# Reading a nanobody's interface with a Kurthia isochorismatase

The surface this nanobody covers is mostly helical, with a few loop residues among the helices. It mixes nonpolar side chains, including leucines, an isoleucine and a methionine, with charged lysine, glutamate and aspartate. It belongs to an isochorismatase from Kurthia, and the sequence used here may be just one domain of that protein. Every structure and binding outcome below is computed, and none has been measured.

The target sequence: MTKEQFLAVMDDFVDGAIGEVALDESLQYVGVDSMRMMMAVEAFRASGSDVTFVELVRNPTLAAWMERIVK

The starting nanobody, a VHH of 124 residues: QVQLVESGGSLVQPGGSLRLSCAASGRTLFVLTMGWFRQAPGKEREFVAAIVLYNGGTNYADSAKGRFTLSRDNTKNTVYLQMNSLKPDDTAVYYCAASDLLIPTTNEREYDYWGQGTQVTVSS

Predicted structure:
């Protein structure tokens, strides 16, 4: 998954605009609850990632998810 | 850790055109916005244009609107500034800058990485 593809997916999952989200801010503060995290995992895995839900829940930030998922 | 290399600065006649390039290299995972600033002799550095790389969202200074176009090639981590209808007032050193923000901010303090600059001179 490219950085561009990842950010486009995440823009659909956050409340408001992704431009208001700091890289180290908890995604839970911008509306990414457990249901949205499960939907995001499905999108990432559909694009060929081997990421798991548990990995994303441990550190739910744009920075942490980018490090794990972006090639 | 991130290097920005500008190219394309030159001497050009009034009314001419010039295309600047800036390539980012190194640890570019969090290079999310790129922009251009310029500094004329004896003046403070001023914002020209910025682009958010993932969606192409742009912001232009009033002095650039209608004459300058900022574009990107995400496969090369490169942005281009097409400058048309150049005027002597456009003479400056043009600096490329990069940020980890997802907004095309005009605030130079929000850009973490800077290039060395490329000279643009508009003179007859």
């Amino acid at each position: 998954m490219t950085k561009e593809q990842f950010l486009a997916v995440m823009d659909d999952f956050v409340d408001g605009a992704i431009g208001e989200v700091a890289l180290d801010e908890s995604l839970q503060y911008v509306g990414v609850d457990s249901m949205r995290m499960m939907m995001a995992v499905e999108a990432f895995r559909a694009s060929g990632s081997d990421v798991t839900f548990v990995e994303l829940v441990r550190n739910p930030t744009l920075a942490a998810w980018m490090e794990r998922i972006v090639k | 850790q991130v290097q920005l290399v500008e190219s394309g600065g030159s001497l050009v006649q009034p009314g001419g055109s010039l295309r600047l390039s800036c390539a980012a290299s190194g640890r570019t995972l969090f290079v999310l916005t790129m922009g251009w600033f310029r500094q004329a002799p004896g003046k403070e550095r001023e914002f020209v244009a910025a682009i958010v790389l993932y969606n192409g969202g742009t912001n232009y200074a009033d002095s650039a609107k209608g004459r300058f176009t900022l574009s990107r090639d995400n496969t090369k981590n490169t942005v281009y500034l097409q400058m048309n209808s150049l005027k002597p007032d456009d003479t400056a050193v043009y600096y490329c800058a990069a940020s980890d923000l997802l907004i095309p901010t005009t605030n130079e303090r929000e850009y973490d990485y800077w290039g060395q600059g490329t000279q643009v001179t508009v003179s007859s």

Residues are numbered sequentially along each chain, without an antibody numbering scheme. In the starting model, the binder's CDR1 loop lies against the target's Lys3, Leu23 and the helical stretch around Met66. CDR2 meets the target from Glu4 to Ile18, CDR3 reaches Leu7, Ile18, Gly19 and Leu23, and the binder's framework residue Asn74 hydrogen bonds to the target's Glu4.

A script chooses the edits. Each variant is made from the best design so far, called the parent, and compared with it.

## 1. Y54W

What happens when Y54W puts a larger aromatic ring in CDR2? The edit is predicted to strengthen binding, and this variant becomes the parent.

The binder's Tyr54 rests against the target's Glu4, Leu7, Ala8 and Ile18 and hydrogen bonds to Asp11. Trp54 gives up that bond but lies against all of these residues, Asp11 included. The broader ring probably covers the patch well enough to outweigh the lost polar contact.

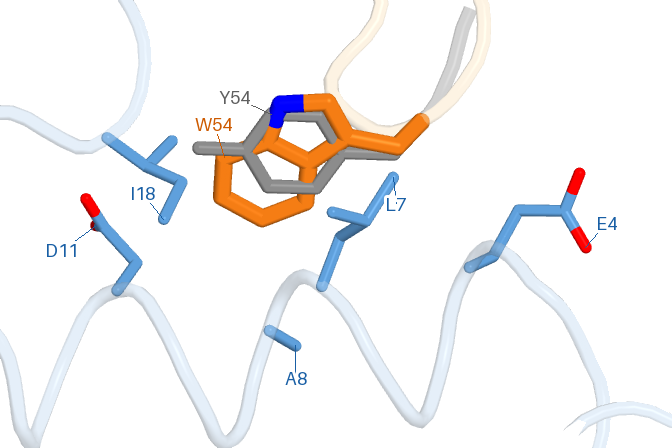
Y54W beside the target's Glu4, Leu7, Ala8, Asp11 and Ile18, with the old side chain in gray, the new one in orange and target residues in blue. Only one of the repeated predictions is pictured each time, with dashes for its possible hydrogen bonds; only those that persist from model to model count as bonds in the text.

## 2. L29S

How does a small, polar side chain fare in CDR1, through L29S? Predicted binding is much weaker, so the parent stays.

The binder's Leu29 makes a backbone hydrogen bond to the target's Lys3 and nestles against Lys3, Met66, Glu67 and Val70. With serine, the model finds no reliable placement for the nanobody. Serine has the same backbone groups, so the likelier loss is the nonpolar bulk that meets methionine and valine.

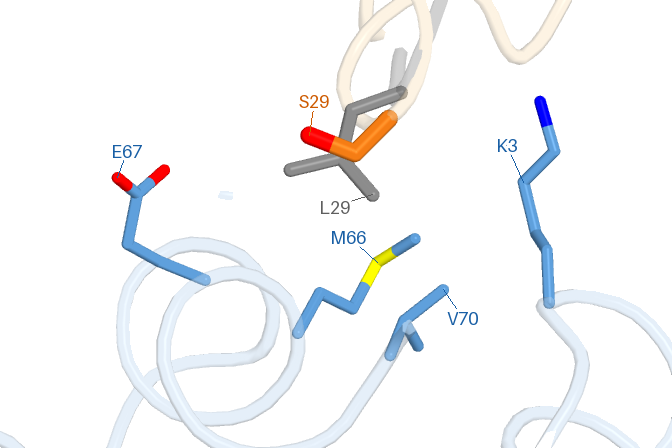
L29S with the target's Lys3, Met66, Glu67 and Val70.

## 3. T28F

What about T28F, one position earlier in CDR1? It is predicted to weaken binding sharply and is dropped.

The binder's Thr28 contributes a backbone hydrogen bond to the target's Lys3, and the phenylalanine variant has no dependable docked structure. A backbone contact does not explain why the side chain matters so much. One possibility is that threonine helps set the shape of the loop.

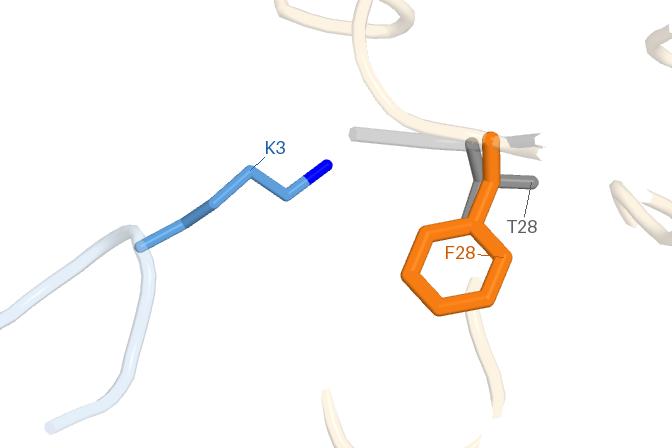
T28F, superimposed on the parent's pose, near the target's Lys3.

## 4. L32Y

What does L32Y, an aromatic residue further along CDR1, do? The variant is predicted to bind far more weakly and is set aside.

In the parent, the binder's Leu32 sits against the target's Leu23, a pairing of two nonpolar side chains. With tyrosine, the complex can no longer be modelled with confidence. A rigid ring tipped with a hydroxyl may fit poorly where leucine sits.

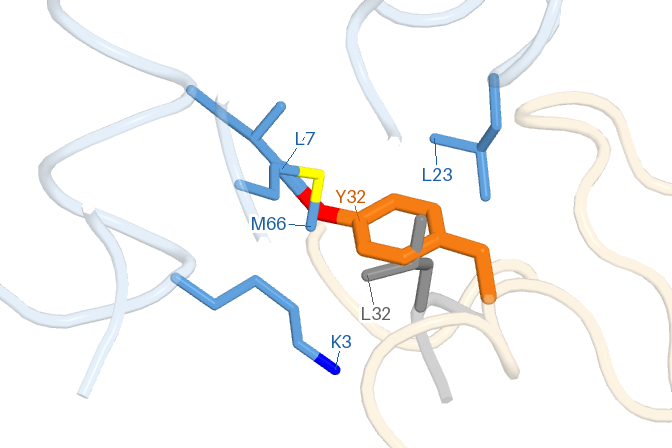
L32Y among the target's Lys3, Leu7, Leu23 and Met66.

## 5. F30K

How does the design respond when F30K trades a CDR1 ring for a positive charge? Predicted binding falls steeply, and phenylalanine is retained.

The binder's Phe30 spans the target's Leu23, Ala63, Met66 and Glu67. Lys30 keeps only Leu23 and forms no salt bridge with Glu67. Elsewhere the binder's Leu102 gains contact with the target's Gly19, without making up the difference. This largely nonpolar patch seems to need a broad face, which a thin, charged chain cannot supply.

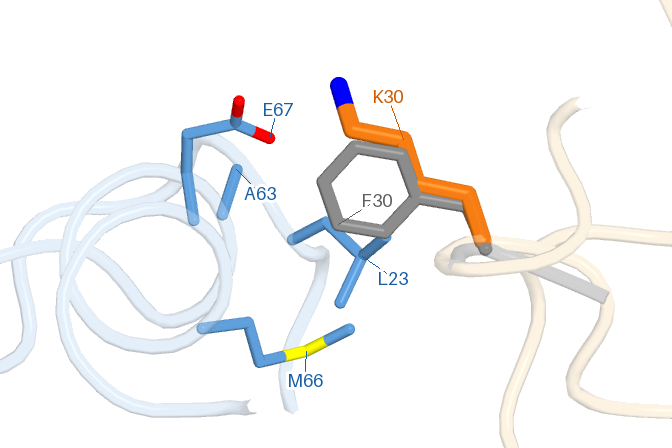
F30K with the target's Leu23, Ala63, Met66 and Glu67.

## 6. L32N and W54Y

What follows from L32N in CDR1 together with W54Y, a return to tyrosine in CDR2? The pair is predicted to weaken binding, and neither edit is carried forward.

The binder's Asn32 hydrogen bonds to the target's Lys3 but loses leucine's contact with Leu23. Tyr54 still meets the target's Glu4, Leu7 and Ile18, though it misses Ala8 and Asp11, which tryptophan covers. Tyrosine has already proved the less favored ring, so asparagine's own effect cannot be read from this variant.

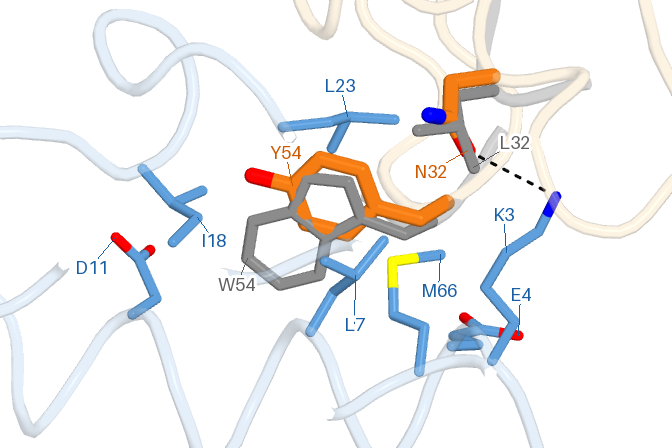
L32N and W54Y with the target's Lys3, Glu4, Leu7, Asp11, Ile18, Leu23 and Met66.

## 7. L32W and L53F

What if two leucines become aromatic, with L32W in CDR1 and L53F in CDR2? Predicted binding is far weaker, leaving the parent in place.

The binder's Leu32 contacts the target's Leu23, while its Leu53 only grazes the target's Glu4. The variant yields no trustworthy arrangement of the two proteins. A poor fit at position 32 would agree with the tyrosine result there, but either edit could be responsible.

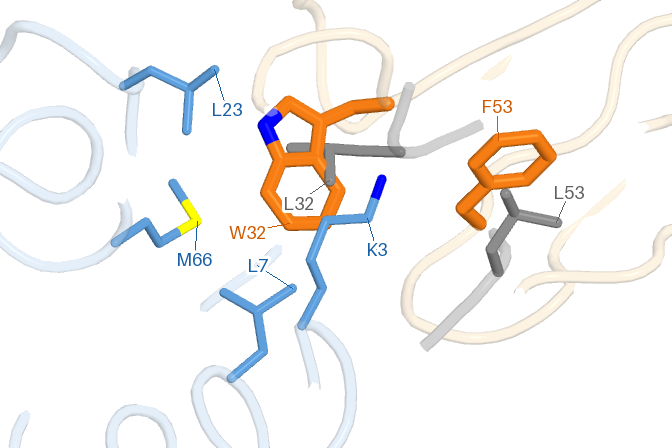
L32W and L53F with the target's Lys3, Leu7, Leu23 and Met66.

## 8. T28D

How does T28D, a negative charge in CDR1, compare with the parent? It is predicted to weaken binding greatly and is not kept.

The binder's Thr28 bonds through the backbone to the target's Lys3, so an aspartate might seem a natural partner for that lysine. Yet the model settles on no convincing pose. Both a large ring and a small acid now fare badly here, which suggests a role for threonine itself that the contacts do not reveal.

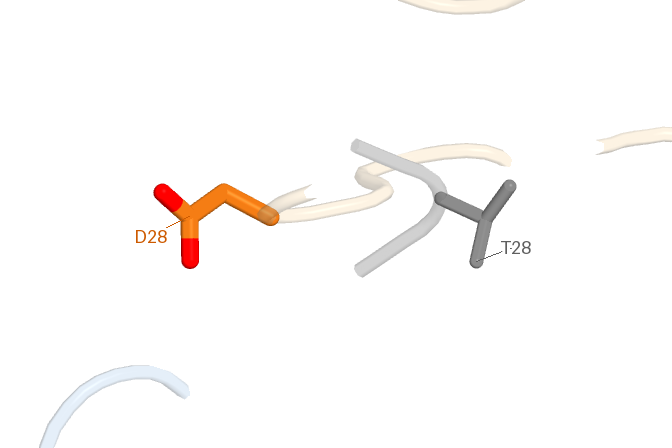
T28D superimposed on the parent's pose, with no target residue near enough to be drawn.

## 9. L32M

What comes of L32M, which keeps this CDR1 position nonpolar and similar in size? Predicted binding is much weaker, and leucine stays.

The contact between the binder's Leu32 and the target's Leu23 gives way to an uncertain placement of the whole nanobody. Methionine is unbranched and more flexible than leucine. Being nonpolar is apparently not enough, and leucine's particular shape may be what counts.

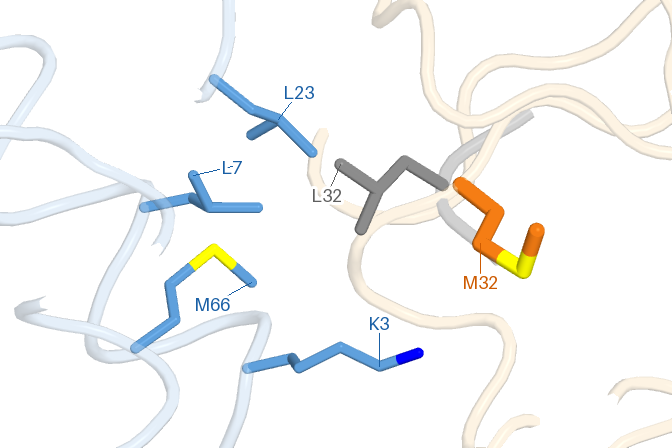
L32M, superimposed on the parent's pose, among the target's Lys3, Leu7, Leu23 and Met66.

## 10. L102P

What is the effect of L102P in CDR3? The edit is predicted to weaken binding by a wide margin and is discarded.

The binder's Leu102 lies against the target's Leu7 and Ile18, the same nonpolar pair that Trp54 touches. The proline variant cannot be docked with confidence. Proline has less reach and also restricts the backbone, so it could cost both these contacts and the loop's shape.

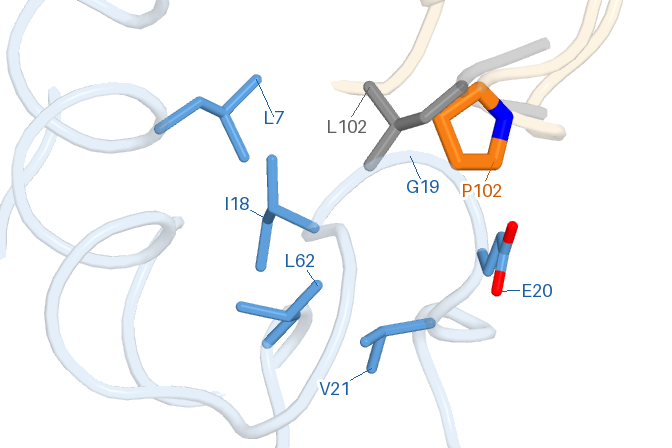
L102P with the target's Leu7, Ile18, Gly19, Glu20, Val21 and Leu62.

## 11. T33S and L101K

Where do T33S in CDR1 and L101K in CDR3 lead together? Predicted binding is stronger, and both edits pass into the new parent.

Neither binder position makes a consistent contact with the target, before or after, so the contacts do not explain the gain. The edits might adjust the neighboring loop residues, or lysine might suit an exposed spot better than leucine. Because they arrive together, neither can take the credit.

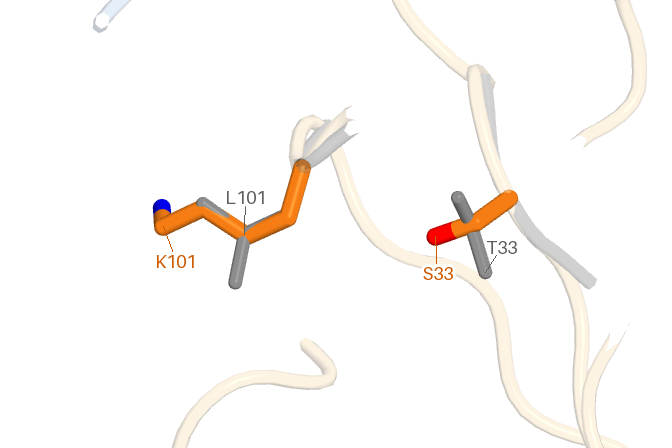
T33S and L101K, with no target residue close enough to appear.

## 12. W54Y and D100V

What happens when W54Y in CDR2 is paired with D100V in CDR3? This combination is predicted to weaken binding severely, so the parent is unchanged.

The binder's Tyr54 resumes its starting contacts, including the hydrogen bond to the target's Asp11. Asp100 rests against the target's Leu23, whereas Val100 scarcely reaches it, even though valine is the more nonpolar residue. The drop is larger than the earlier gap between tyrosine and tryptophan, which hints that D100V adds to it, but that edit is not tested alone.

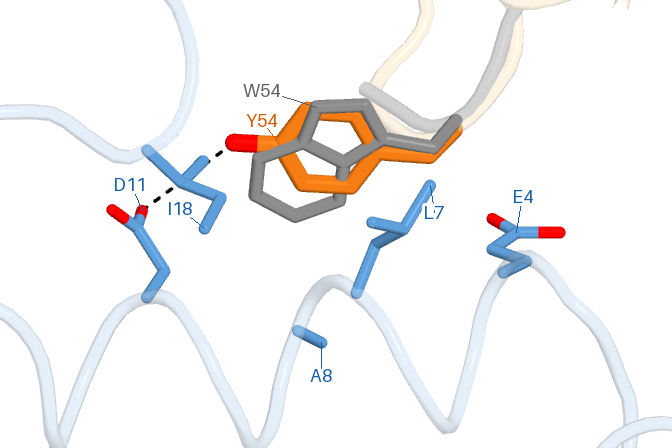
W54Y with the target's Glu4, Leu7, Ala8, Asp11 and Ile18.

## 13. L32A

How does the design fare when L32A trims this CDR1 side chain to a methyl group? Predicted binding is far weaker, and the edit is rejected.

In the current parent, the binder's Leu32 touches both Lys3 and Leu23 of the target. Alanine is probably too short to bridge them, and no reliable complex emerges. With larger, smaller and more flexible replacements all faring poorly, a close fit to leucine is the simplest inference.

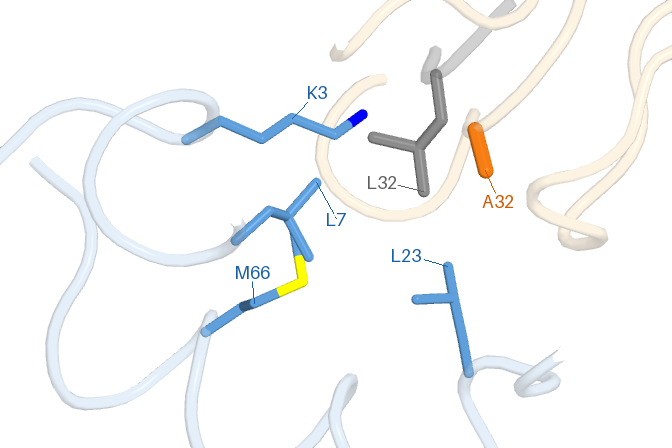
L32A among the target's Lys3, Leu7, Leu23 and Met66.

## 14. L29V and F30W

What do L29V and F30W do, shrinking one CDR1 side chain and enlarging its neighbor? Together they are predicted to weaken binding markedly, and both are dropped.

The binder's Leu29 and Phe30 share the target's Met66 and Glu67, with Leu29 extending to Val70 and Phe30 to Leu23 and Ala63. The variant's position on the target is uncertain. Valine may fall short or tryptophan may crowd the site, and this pair cannot tell us which. Keeping both residues nonpolar does not by itself preserve the modelled fit.

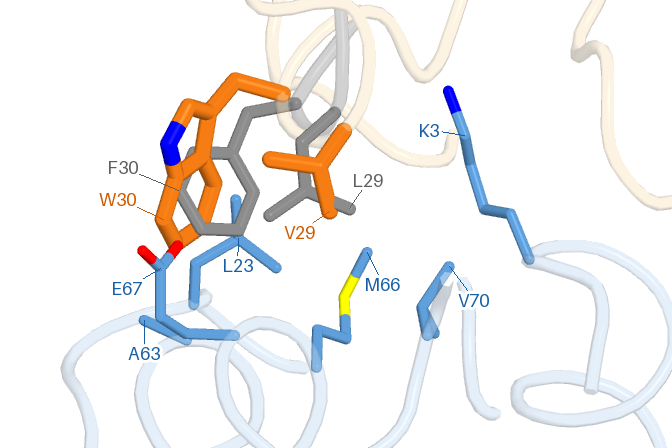
L29V and F30W with the target's Lys3, Leu23, Ala63, Met66, Glu67 and Val70.

## 15. I103R

What results when I103R places a long, charged side chain in CDR3? Predicted binding is stronger, making this variant the parent.

The binder's Ile103 simply leans on the target's Gly19, while Arg103 hydrogen bonds to that residue's backbone. Glycine offers no side chain for isoleucine to grip, but it leaves the backbone accessible. A hydrogen bond donor plausibly makes better use of such a surface.

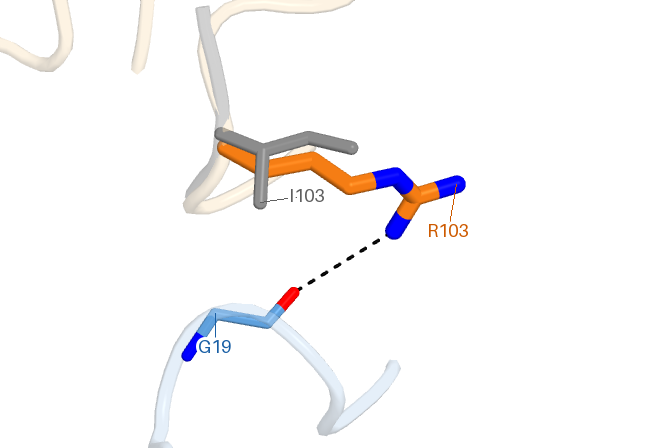
I103R beside the target's Gly19.

## 16. R27F and L102V

How do R27F in CDR1 and L102V in CDR3 perform as a pair? They are predicted to weaken binding heavily, and the parent stands.

Binder position 27 has no lasting target contact with either side chain. Val102 touches the target's Gly19 in place of Leu7 and Ile18. The binder's Arg103 exchanges its bond to Gly19 for a salt bridge with the target's Glu20, and framework Arg72 gains one with the target's Glu4.

These new charge pairs do not rescue the variant. Losing leucine's nonpolar contacts is a plausible cause, consistent with the proline result, although R27F may contribute.

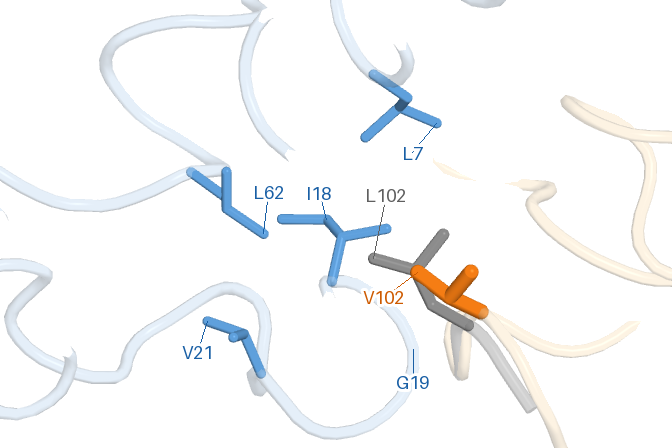
L102V with the target's Leu7, Ile18, Gly19, Val21 and Leu62.

## 17. W54H

What does a smaller, more polar ring do in CDR2, through W54H? The edit is predicted to weaken binding, so tryptophan remains.

The binder's His54 keeps the target's Glu4 and Leu7 but loses Ala8, Asp11 and Ile18. Tryptophan is thus favored over both histidine and tyrosine, probably because it offers this patch the broadest face.

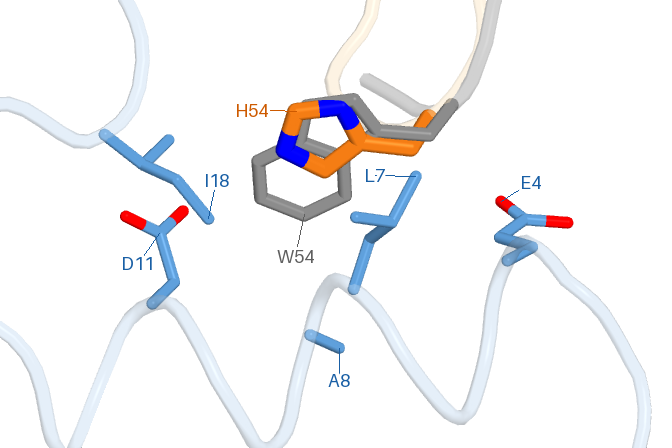
W54H with the target's Glu4, Leu7, Ala8, Asp11 and Ile18.

## What the target wants from a binder

The best design is variant 15, which carries T33S, Y54W, L101K and I103R. Its interface is modelled with confidence, and its predicted binding is much stronger than that of the starting nanobody.

Its sequence: QVQLVESGGSLVQPGGSLRLSCAASGRTLFVLSMGWFRQAPGKEREFVAAIVLWNGGTNYADSAKGRFTLSRDNTKNTVYLQMNSLKPDDTAVYYCAASDKLRPTTNEREYDYWGQGTQVTVSS

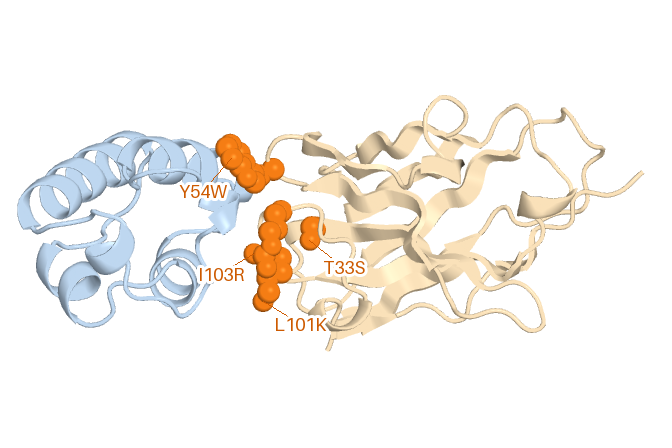
The final complex, with the target in pale blue, the binder in pale orange and the side chains that differ from the start as orange spheres.

The predictions favor keeping the binder's CDR1 contacts as they are. Thr28, Leu29 and Val31 make backbone hydrogen bonds to the target's Lys3, while the binder's Leu29, Phe30 and Leu32 cover the surface around the target's Leu23 and Met66. The preferred side chains are threonine at 28, leucine at 29 and 32, and phenylalanine at 30.

Around the target's Leu7 and Ile18, the models favor a broad tryptophan at binder position 54 and a full-length leucine at 102. At 103 they prefer arginine, which can bond to the backbone of the target's Gly19. The binder's Ser33 and Lys101 are favored as a pair for reasons the contacts leave open, and its Asp100 is worth keeping on less direct evidence.

The predictions argue against polar replacements at binder positions 29 and 30, resizing Leu32, shortening Leu102 or using a smaller ring at 54. They also caution against giving up well-fitted nonpolar contacts in exchange for a new hydrogen bond or salt bridge.